# Shaping a minibinder against MESH1

The surface this minibinder covers on MESH1, a guanosine-3',5'-bis(diphosphate) 3'-pyrophosphohydrolase, is mostly helical, with leucines and other nonpolar side chains set among charged ones.

Target sequence: MGSEAAQLLEAADFAAHKHRQQRRKDPEGTPYINHPIGVARILTHEAGITDIVVLQAALLHDTVEDTDTTLDEVELHFGAQVRRLVEEVTDDKTLPKLERKRQQVEQAPHSSPGAKLVKLADKLYNLRDLNRCTPTVFSTLSSKLLHDIRQSS

Starting binder, 94 residues: SSEEINKKLLKLLREAKKEHNKYIAFFEEVLKSSPKNSPEYKKLDIDIIQKQLALELEVKDILVPVVPEKERKEYEKEFKQKIKEYKEFVKKYL

Each candidate is made from the best design so far and compared with it. All structures and effects here are computed predictions, untested by experiment.

## K11N and S38Y

What happens with asparagine in the binder's first helix and tyrosine in a loop?

Prediction: The candidate ranks far lower, with no reliable pose. Binder Lys11 originally hydrogen-bonds to the backbone of target Glu46, while Ser38 has no steady contact. Asparagine may be too short to keep that bond.

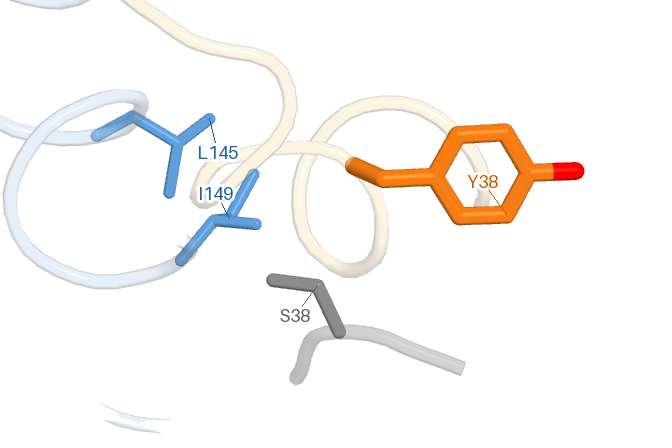
S38Y overlaid on the earlier pose near Leu145 and Ile149, with the old side chain gray, the new orange and target residues blue. Only one of the repeated predictions is pictured each time, with dashes for its possible hydrogen bonds; the text counts only contacts that most of the models share.

## L13A, E19Y and D61Y

How do an alanine and two tyrosines fare?

Prediction: The rank is about unchanged. In a shifted pose, binder Tyr19 gains target Leu124 but loses hydrogen bonds to Asn131. Binder Ala13 and Tyr61 add packing on target Leu120 and Ala108, respectively, perhaps offsetting that loss.

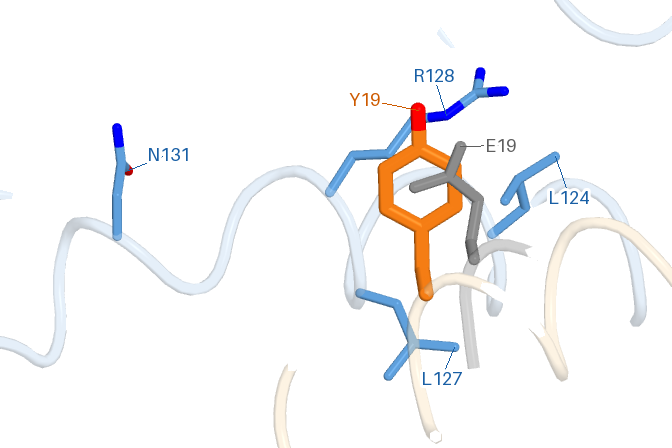
E19Y beside target Leu124, Leu127, Arg128 and Asn131.

## A16L, K22A and V30A

Does redistributing bulk along the first helix matter?

Prediction: The effect is roughly neutral. Binder Leu16 rests against target Lys123, Leu124 and Leu127, where alanine made little contact. Both new alanines keep their predecessors' partners, and the extra packing brings no net gain.

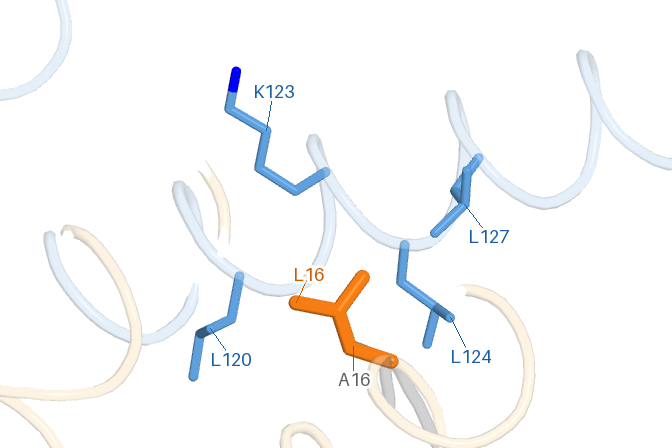
A16L among target Leu120, Lys123, Leu124 and Leu127.

## E40D and D61E

What if one acid shortens and another lengthens?

Prediction: The rank holds steady. In the binder's second helix, Asp40 loses target Leu145, while Glu61 keeps target Val105. Both swaps preserve charge, which may explain the indifference.

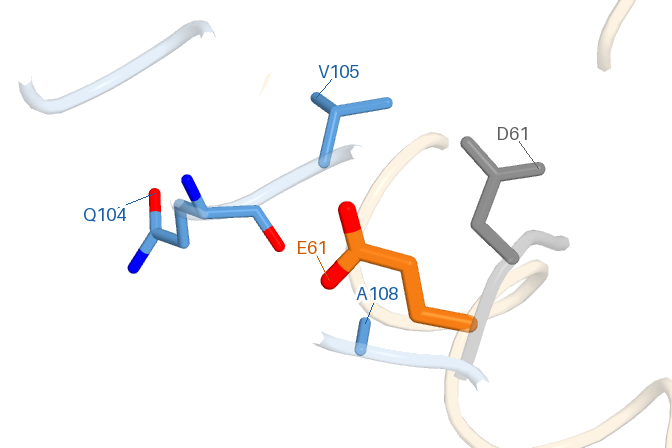
D61E near target Gln104, Val105 and Ala108.

## K8F, L9E and E15I

Can charged and nonpolar positions trade character?

Prediction: The effect is strongly negative, and the pose becomes uncertain. Binder Lys8 originally hydrogen-bonds to target Gly48's backbone, and binder Glu15 pairs with target Arg128. Nonpolar side chains can do neither, while L9E brings charge toward target Leu117.

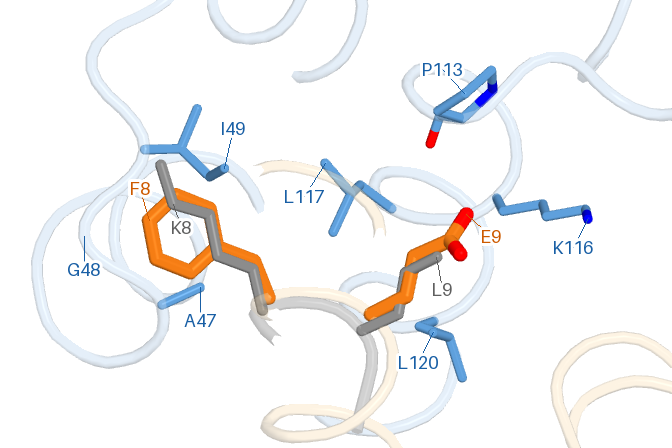
K8F and L9E with target Ala47, Gly48, Lys116 and Leu117.

## K8V, L9D and A16W

What about two smaller side chains and a tryptophan?

Prediction: This candidate ranks lower. Binder Val8 loses the hydrogen bond to target Gly48, and binder Asp9 trades target Lys116 and Leu117 for Leu120. Trp16 reaches the partners Leu16 did, apparently without compensating.

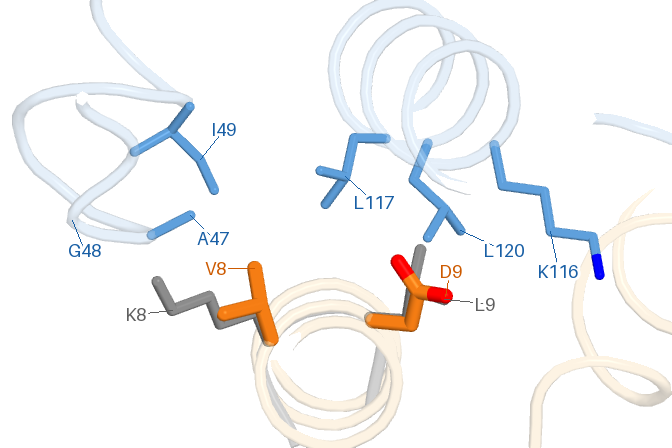
K8V and L9D near target Gly48, Lys116, Leu117 and Leu120.

## A16Y, E19W and F27W

Is there room for large aromatics along the first helix?

Prediction: These swaps are predicted to destabilize the complex greatly, leaving no dependable pose. Crowding is possible, as is losing binder Glu19's hydrogen bonds to target Asn131 or binder Phe27's fit against target Thr134 and Phe138.

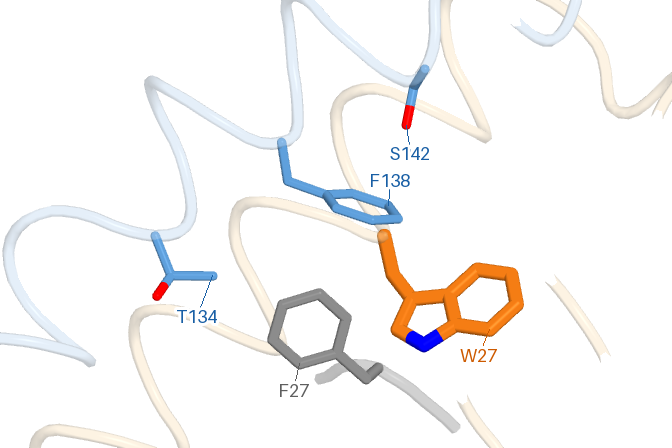
F27W overlaid on the earlier pose beside target Thr134, Phe138 and Ser142.

## E19D, S34Q and Y41T

How does a shorter acid do alongside two polar swaps?

Prediction: It ranks much lower and cannot be placed confidently. Of these binder positions, only Glu19 had steady contacts, so aspartate may fall short of target Asn131. The other swaps could also disturb the fold.

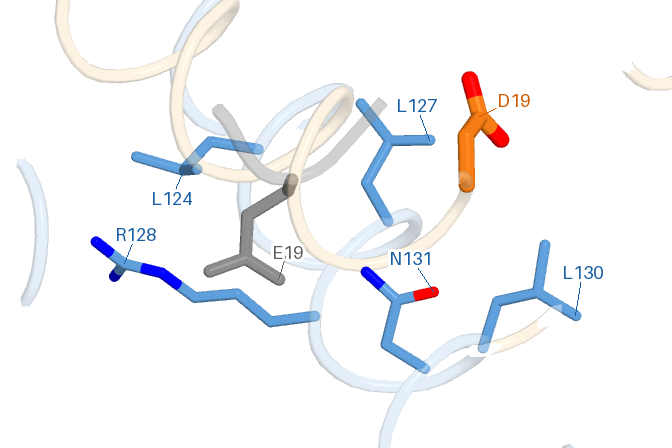
E19D superimposed on the earlier pose near target Leu127, Arg128 and Asn131.

## Y41M and A54S

Do methionine and serine in the second helix change anything?

Prediction: The rank stays about level. Neither binder position touches the target steadily before or after, a likely reason for the tolerance.

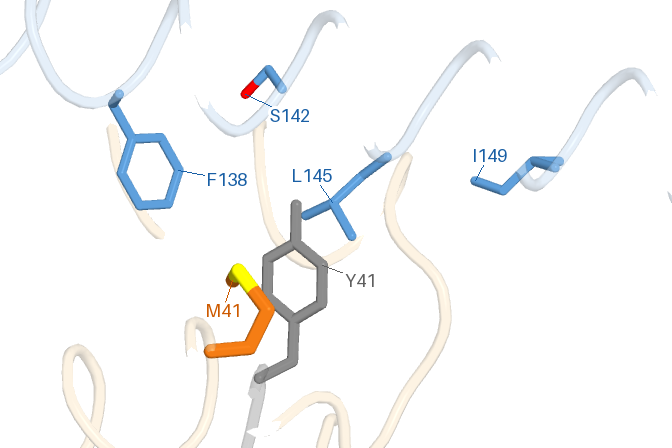
Y41M with target Phe138, Ser142, Leu145 and Ile149.

## L55D and D61F

What if the second helix gains one acid and loses another?

Prediction: The net effect is neutral. Binder Asp55 adds a salt bridge to its packing on target Lys123, while position 61 moves from target Val105 to Pro109. Binder Phe27 loses target Thr134, so the changes may cancel.

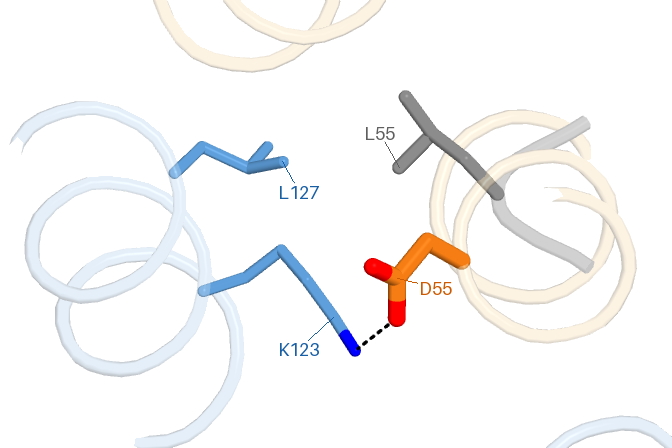
L55D beside target Lys123 and Leu127.

## L12W and E15F

How do two aromatics on neighboring helical turns fit?

Prediction: The effect is sharply negative, with no trustworthy pose. Binder Leu12 sits against target Ala47 and Leu120, where tryptophan may be too large. E15F also removes the charge that paired with target Arg128.

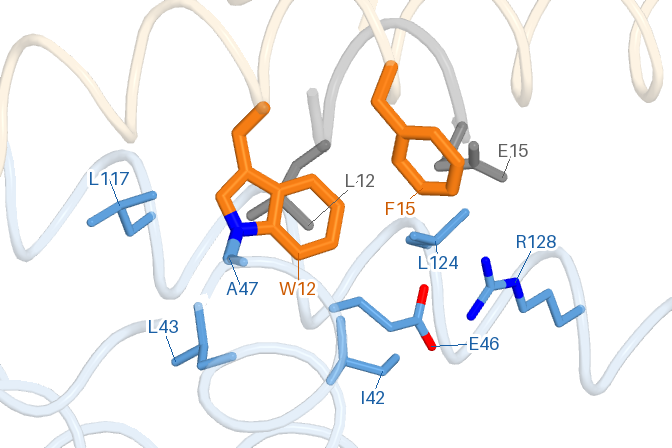
L12W and E15F near target Glu46, Ala47, Leu124 and Arg128.

## K8W, E19F and H20W

Can large rings stand in for polar side chains?

Prediction: The candidate ranks far lower, its placement unresolved. Binder His20 only grazed target Leu127, but binder Lys8 and Glu19 made hydrogen bonds that the rings probably disrupt. The start remains the best design so far.

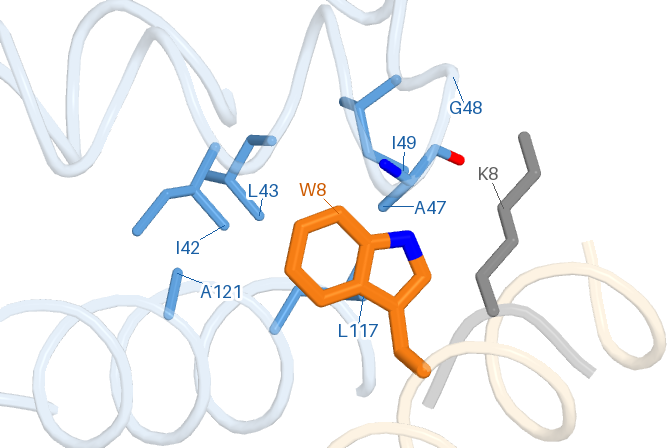
K8W overlaid on the earlier pose near target Ala47, Gly48 and Ile49.

## L13A and E15K

What does a charge reversal do when paired with a smaller side chain?

Prediction: The pair ranks far higher and becomes the best design so far. Binder Lys15 forms a salt bridge with target Glu46 and keeps Leu124, although the former partner, Arg128, is now a nearby like charge. The pose shifts, with binder Ala13 and Ala16 settling on target Leu120 and Leu124.

L13A appeared earlier in a neutral candidate, which suggests the new bridge matters, but neither swap is tested alone.

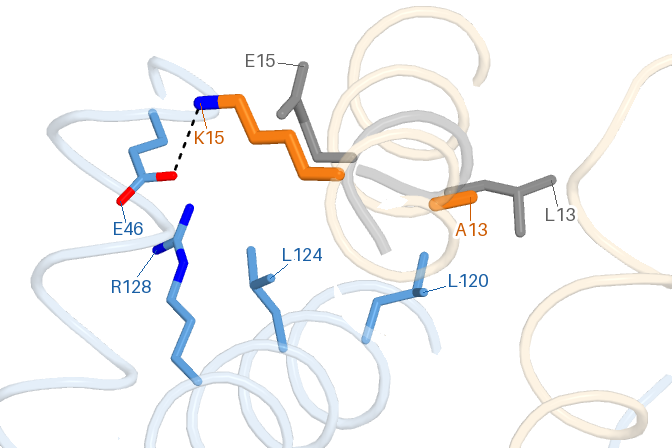
E15K and L13A with target Glu46, Leu120, Leu124 and Arg128.

## Y23S and L55P

How do serine and proline fare within the helices?

Prediction: They are predicted to destabilize the complex substantially. Binder Ser23 exchanges packing on target Leu130 and Thr134 for a hydrogen bond to Asn131, and the pose shifts. Binder Pro55 loses target Leu127 and, lacking a backbone amide hydrogen, may distort its helix.

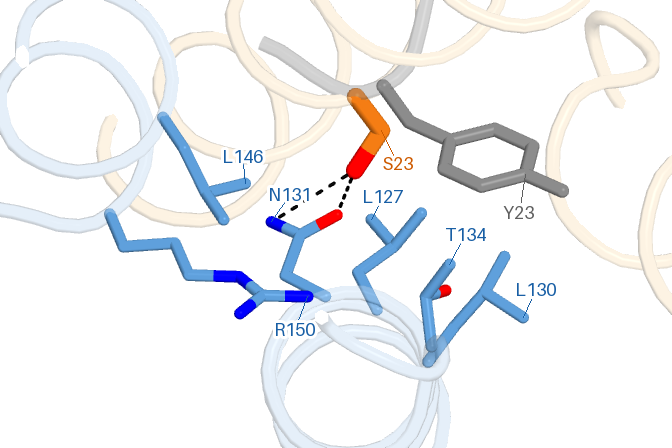
Y23S near target Leu130, Asn131 and Thr134.

## F27L and A54E

What comes of trimming a ring and adding an acid?

Prediction: The effect is negative. Binder Glu54 gains a salt bridge to target Lys97, and position 27 still lacks steady contact. Elsewhere, binder Ile5, Tyr41 and Leu55 lose packing, which may outweigh the gains.

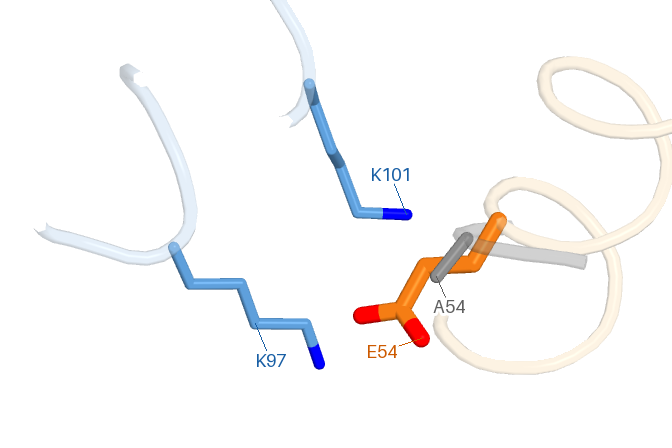
A54E beside target Lys97 and Lys101.

## F27L, L55F and D61A

What if F27L comes with phenylalanine and alanine instead?

Prediction: This combination ranks higher and is carried forward. In a shifted pose, binder Phe55 keeps target Leu127 and adds Lys123, whose long carbon chain can support a ring. Binder Ala61 nestles against target Val105 and Pro109, a nonpolar patch where aspartate made little contact. Leu27 has no steady partner, so the second-helix swaps are likelier contributors, though neither is isolated.

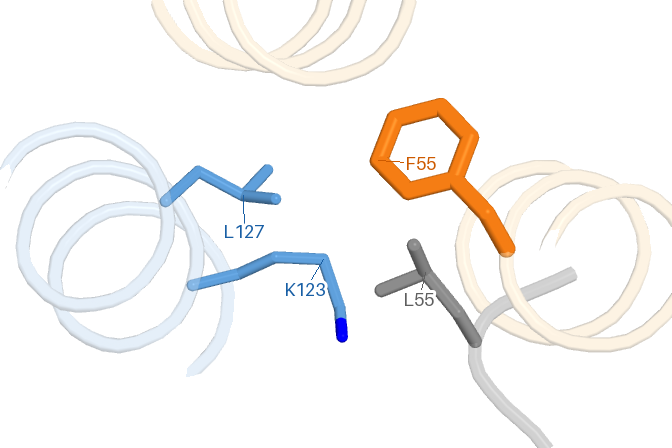
L55F beside target Lys123 and Leu127, with the old binder overlaid on the new pose.

## L12K, H20N and V66W

Can three packing positions take lysine, asparagine and tryptophan?

Prediction: The candidate ranks far lower and yields no convincing pose. L12K puts charge where leucine met target Ala47 and Leu120, probably a costly burial. The other swaps may disturb packing on target Leu127 and Lys116.

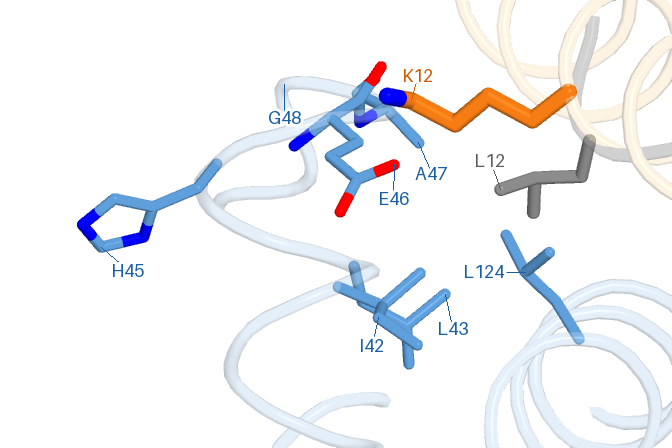
L12K superimposed on the earlier pose near target Leu43, Glu46, Ala47 and Leu124.

## L13A, E15K, F27L, L55F and D61A together

The best design overall carries these five swaps. It ranks far higher than the start and has a confidently predicted interface.

Final sequence: SSEEINKKLLKLARKAKKEHNKYIAFLEEVLKSSPKNSPEYKKLDIDIIQKQLAFELEVKAILVPVVPEKERKEYEKEFKQKIKEYKEFVKKYL

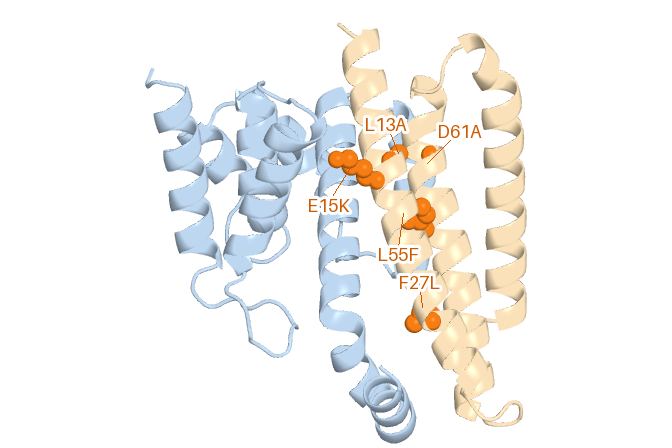
The final complex, with the target pale blue, the binder pale orange and side chains that differ from the start as orange spheres.

## What MESH1 wants from a binder

On the binder's first helix, the predictions favor leucines at 9 and 12 around target Leu120, with alanine at 13. Long polar side chains flank them: binder Lys8 and Lys11 reach the target backbone from Glu46 to Gly48, Lys15 pairs with target Glu46, and Glu19 engages target Arg128 and Asn131. Binder Tyr23 and Phe26 extend the packing toward target Thr134 and Phe138.

On the second helix, they favor Phe55 and Glu58 around target Lys123, and a small Ala61 against target Val105 and Pro109.

The predictions argue against charge at binder positions 9 or 12, proline at 55, and several new aromatics crowded onto the first helix. These lessons come from combined swaps, and an added salt bridge or extra packing does not by itself ensure a higher rank.